# Shaping a minibinder against an ASCH domain

The starting design is a helical minibinder of 68 residues that rests its first two helices against strands and loops of an ASCH domain-containing protein from Planctomycetota. All structures and effects on binding here are computed rather than measured, and may be mistaken.

Target: MKTGALPLTPIDSETARSPLPVEGPRHHLVVLYDEYIDKMLDGRKQIECRLSLVRRAPYETVRSGDILWFKPPSRPIRAMARAGACRFVKLDRPHDVGGIASTYNELIAAPAEFFASAASWARYVSLIWIDWVMAISPLAVAKRDQRSWVVLDGPPSPGKFIGPVESSQRGEPAQTRSQPR

Starting design: MEMSEAQVKEAIDMIIYLMREEGIYSKKEALESIKSFLKEQPDKEDSNIKYLAKKLGMTEEELKKALE

Binder residues M1, M3, Q7, E10, A11 and M14 gather around target W132. Further along, binder I15 and F37 meet target M134, and binder L18 touches target W69. The connecting loop reaches target P155, while the second helix hydrogen-bonds to target S137. Each design is made from the current lead, initially this one.

## The connecting loop and the first helix

The first design combines I24->M, at a loop residue touching target L139 and P155, with F37->H, at the ring against target M134. Predicted binding is weaker. No reliable pose emerges, but the more polar histidine may be a poor partner for methionine.

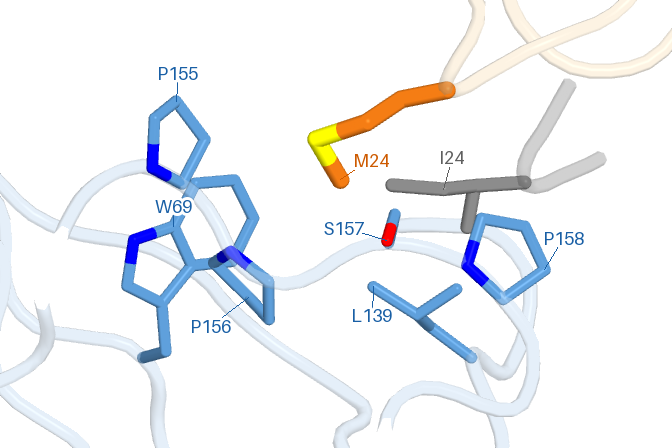
I24->M near target L139 and P155, with the old side chain gray, the new one orange and target residues blue. Only one of the repeated predictions is pictured each time, with dashes for its possible hydrogen bonds; the text follows the consensus of the predictions, so the two can differ.

Next come E10->Q, I15->L and I24->G. Binder E10 forms a salt bridge with target R82, I15 touches target M80 and M134, and I24 lies against target L139 and P155. The set is predicted to be very harmful, and its placement is uncertain. Glycine removes a hydrophobic side chain and may loosen the loop, although its effect is not isolated.

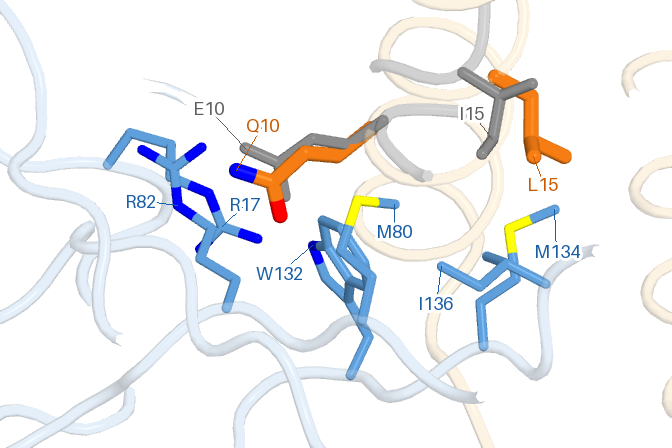
E10->Q and I15->L, overlaid on the earlier pose, near target R82, W132, M80 and M134.

L18->V shortens a side chain touching target W69 and P155, while S36->L replaces a second-helix serine with no lasting target contact. Predicted binding is stronger, and this becomes the current lead. V18 keeps target W69 but releases P155, binder I24 gains target S157, and L36 finds no steady partner. Valine may fit better, or leucine may stabilize its helix.

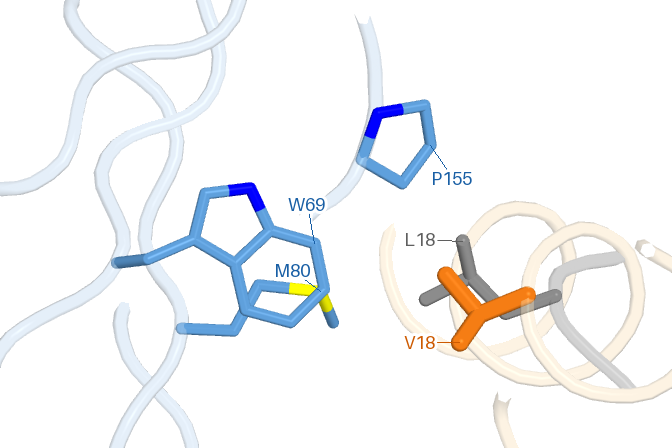
L18->V beside target W69, M80 and P155.

M1->Q, A11->V and Y17->I change, respectively, a terminal residue lying on target I130, W132 and V133, an alanine against target W132, and a tyrosine now touching target P155. The result is much weaker predicted binding. With no dependable pose, one can only suggest that valine crowds the tryptophan or that useful packing is lost.

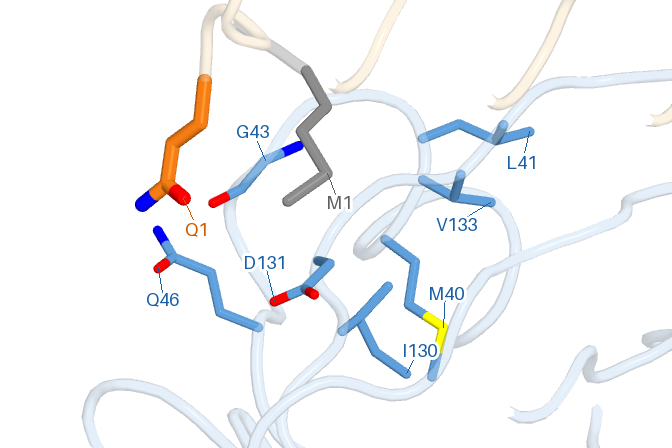
M1->Q, overlaid on the earlier pose, near target L41, I130 and V133.

Another design pairs E10->F with I24->L. The glutamate engages target R82 and W132, and the isoleucine touches target S157. Predicted binding falls sharply, leaving the pose unresolved. Phenylalanine can supply neither the salt bridge nor the hydrogen bond to target W132, which may contribute.

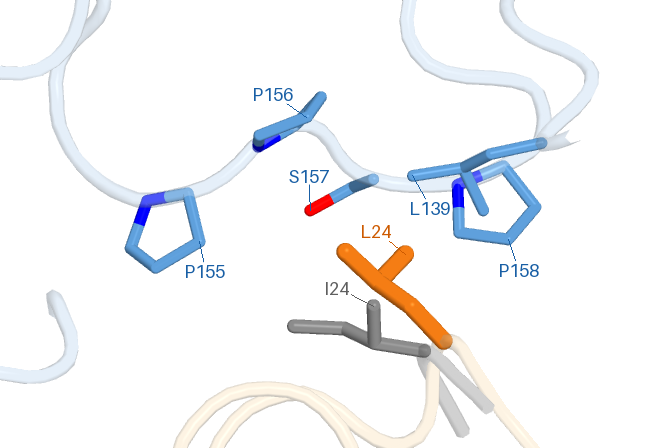
I24->L near target L139, P155 and S157.

I24->M returns, again replacing the side chain on target S157, now with F37->V opposite target M134. This pair is predicted to be very harmful. The binder cannot be placed reliably; perhaps valine is too short, or the loop needs the branched shape of isoleucine.

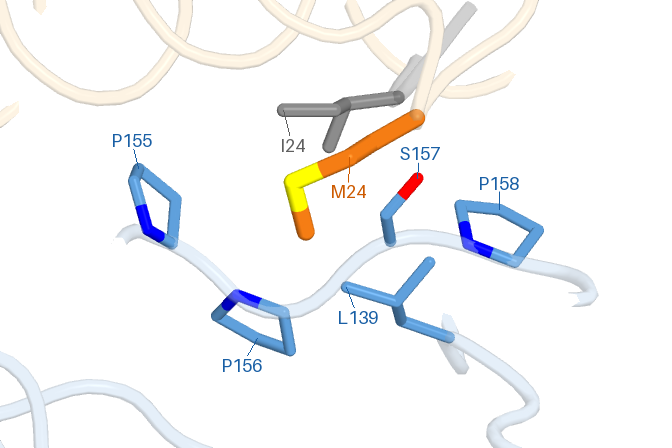
I24->M beside target L139 and P155 through P158.

## The strands bearing target W132, W69 and M134

Q7->R, E10->Y and A11->Y alter three neighbors of target W132, of which Q7 also hydrogen-bonds to the target D131 backbone and E10 pairs with target R82. Predicted binding is far weaker. No trustworthy pose results, but three larger side chains plausibly overfill the space around the tryptophan.

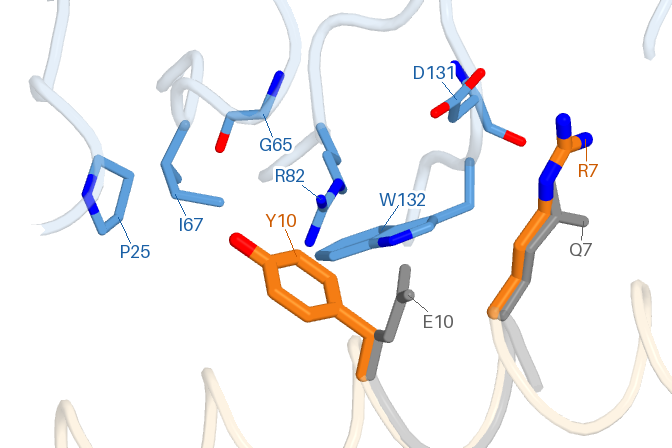
E10->Y and Q7->R, overlaid on the earlier pose, near target R82, D131 and W132.

The following design carries I15->T, V18->E and E29->D. In the current lead, I15 grazes target M80 and I136, V18 rests on target W69, and the E29 backbone hydrogen-bonds to target S137. A large loss of binding is predicted, with no clear pose. The likely cost is putting a hydroxyl and a charge against a hydrophobic surface, where they must shed water.

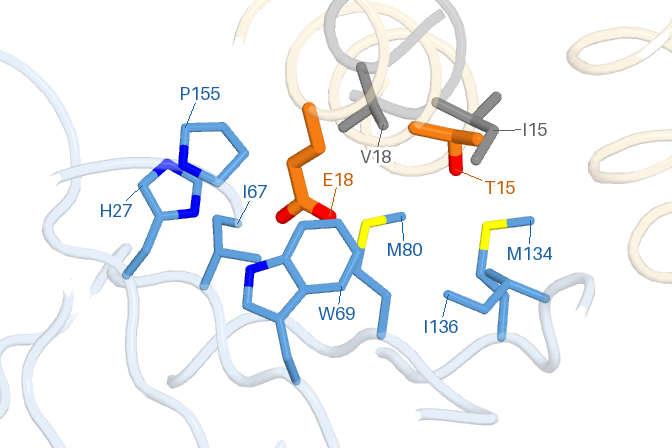
V18->E and I15->T, overlaid on the earlier pose, near target W69, M80 and I136.

I15->V changes the same lightly engaged isoleucine. It comes with E21->D, at a loop position without steady target contact, and F37->L, opposite target M134. Predicted binding is much stronger, and all three mutations enter the current lead. Both V15 and L37 pack against target M134, and binder E22 regains target P155. Smaller hydrophobic residues may let the helices settle around the methionine, though no single mutation can be credited.

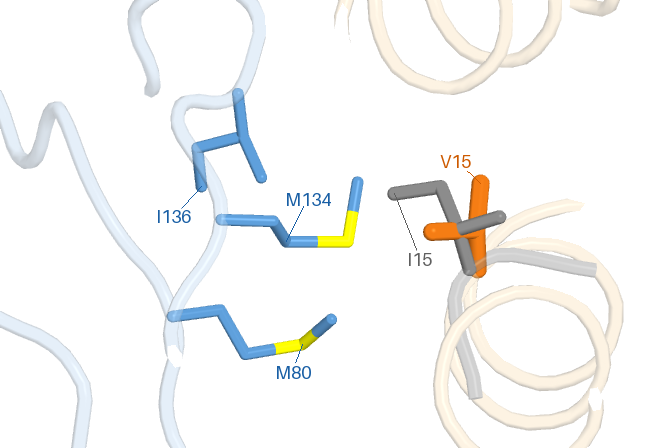
I15->V among target M80, M134 and I136.

## Polar contacts at target S137 and R82

E22->K reverses a charge beside target P155, and E29->D shortens a residue whose backbone bonds to target S137. The pair is predicted to be helpful and is carried forward. K22 still touches the proline, while D29 both packs against and hydrogen-bonds to target S137, as binder S33 gives up one bond to that serine. The shorter acid may suit this close approach, or the altered charge may help.

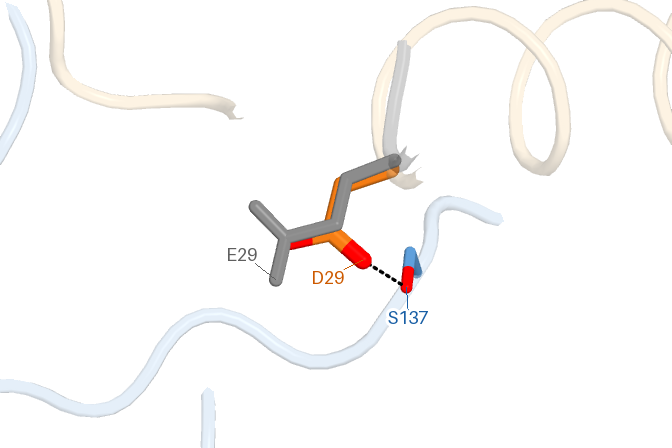
E29->D beside target S137.

M3->F, I24->L and S33->V follow. M3 touches target W132, I24 now spans target L139, P155, S157 and P158, and S33 touches target I136 and bonds to the target S137 backbone. Binding is predicted to be far weaker, and the pose is uncertain. Loss of the serine hydroxyl is one possible cause; disturbing binder I24 is another.

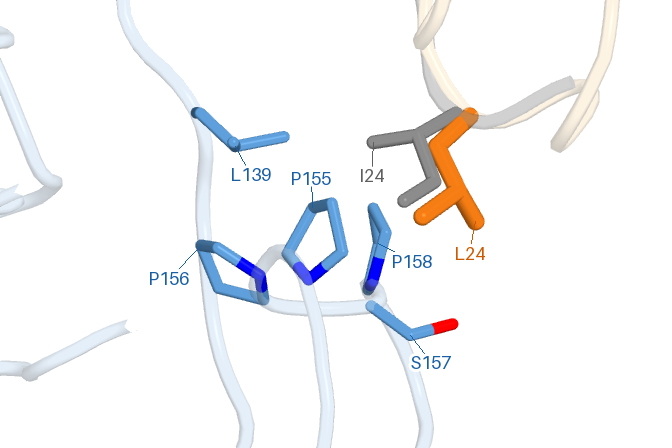
I24->L, overlaid on the earlier pose, near target L139, P155, S157 and P158.

E10->Q neutralizes the salt-bridge partner of target R82, this time alongside L31->I and E68->A, at positions lacking steady target contacts. Predicted binding strengthens, making this the current lead. Q10 packs against target R82 and W132 and keeps the hydrogen bond to the tryptophan. The salt bridge therefore seems dispensable, and the earlier setback involving Q10 may have come from its companion mutations.

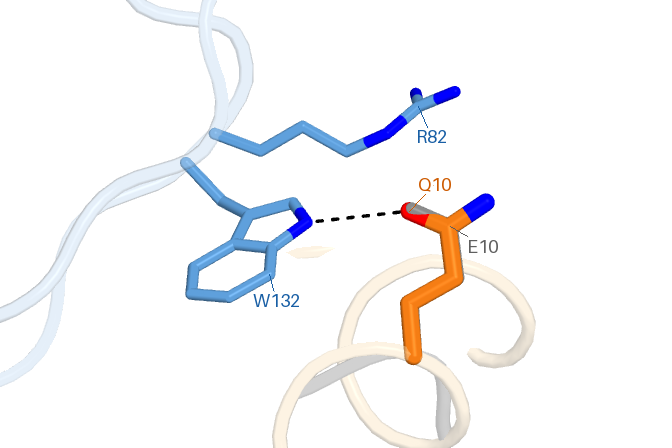
E10->Q beside target R82 and W132.

## The target W69 patch and the second helix

V18->L restores the original residue where valine touches target W69. It is joined by L38->F and L67->F, in the second and fifth helices, where neither leucine steadily contacts the target. The combination is predicted to be harmful. L18 reaches target W69, M80 and P155, but binder M14 loses target H27, Y17 loses target P155, and Y25 loses its bond to the target S137 backbone. The longer side chain may displace its neighbors.

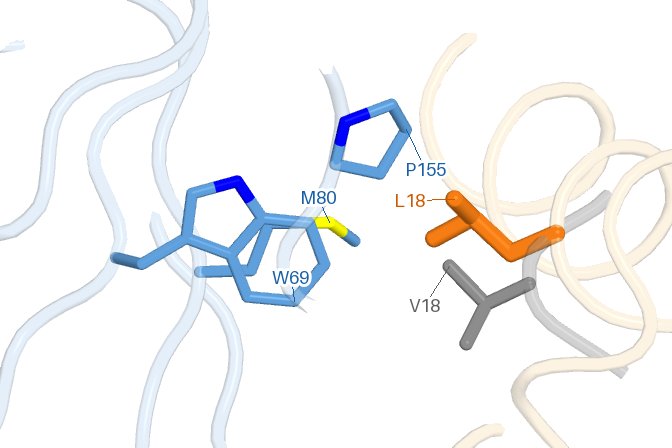
V18->L near target W69, M80 and P155.

L38->F and L67->F appear again, now with K28->E; none of the old residues holds a target contact. The mutations are predicted to be harmless, with binding about unchanged, and the current lead stays. The new residues also find no steady partners. This comparison points to V18->L as the likely liability in the previous design.

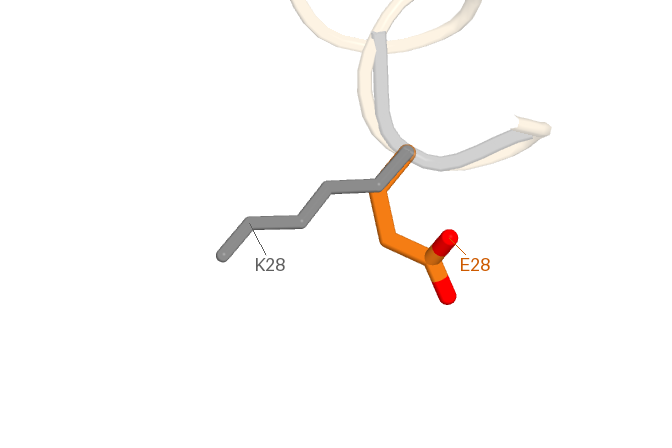
K28->E, with no target residue close enough to be drawn.

E32->Q changes a residue on target S137, while L36->F enlarges one that by now lies on target A135 and I136. Predicted binding weakens. Both replacements keep the same partners, so their contacts do not explain the result, although binder Y17 loses target P155.

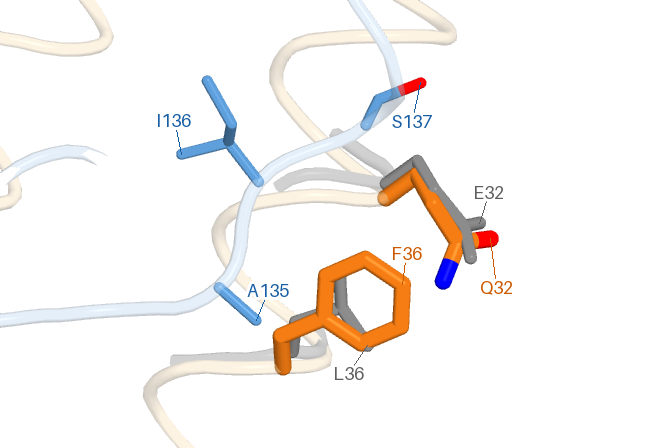
L36->F and E32->Q near target A135, I136 and S137.

Q10->E restores the charge beside target R82 and W132, and L36->W replaces the leucine on target A135 and I136. This pair is predicted to be harmful and is not kept. The salt bridge returns, W36 lies against target L41, M134 and A135, and binder D29 loses its hydrogen bond to target S137. A bulky ring may shift the second helix, though the glutamate could share responsibility.

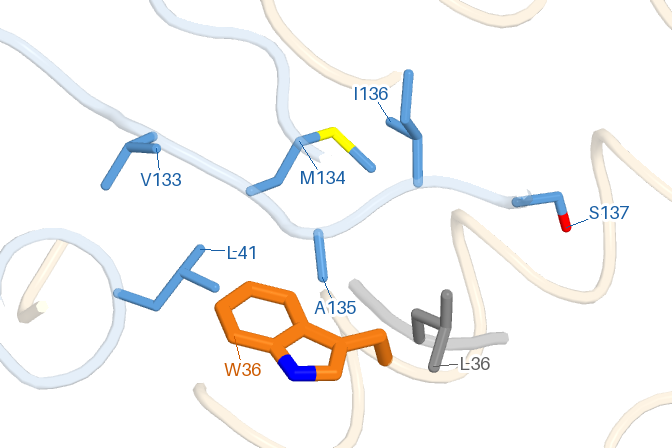
L36->W near target L41, M134, A135 and I136.

## The whole interface

The best design is the one that introduces E10->Q, L31->I and E68->A. It also inherits I15->V, L18->V, E21->D, E22->K, E29->D, S36->L and F37->L, and its predicted binding is much stronger than that of the start.

Final design: MEMSEAQVKQAIDMVIYVMRDKGIYSKKDAIESIKLLLKEQPDKEDSNIKYLAKKLGMTEEELKKALA

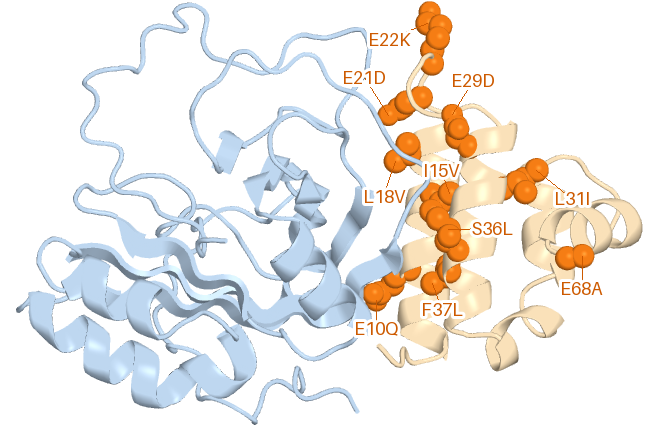
The final complex, with the target pale blue, the binder pale orange and side chains that differ from the start as orange spheres.

The predictions favor surrounding target W132 with binder M3, Q7, a small A11 and a hydrogen-bonding Q10. Across the hydrophobic strands they favor moderately sized nonpolar side chains: M14 on target I67 and M80, V18 on target W69, V15 and L37 on target M134, and L36 on target A135 and I136. Target S137 is best served by hydrogen-bonding partners, here binder Y25, D29 and S33.

They disfavor aromatic residues at binder positions 10, 11 and 36, polar ones at 15, 18 and 37, and every tested replacement of binder I24. Because the mutations come in groups, each preference is an inference, but together they suggest that this surface rewards close fit more than added bulk.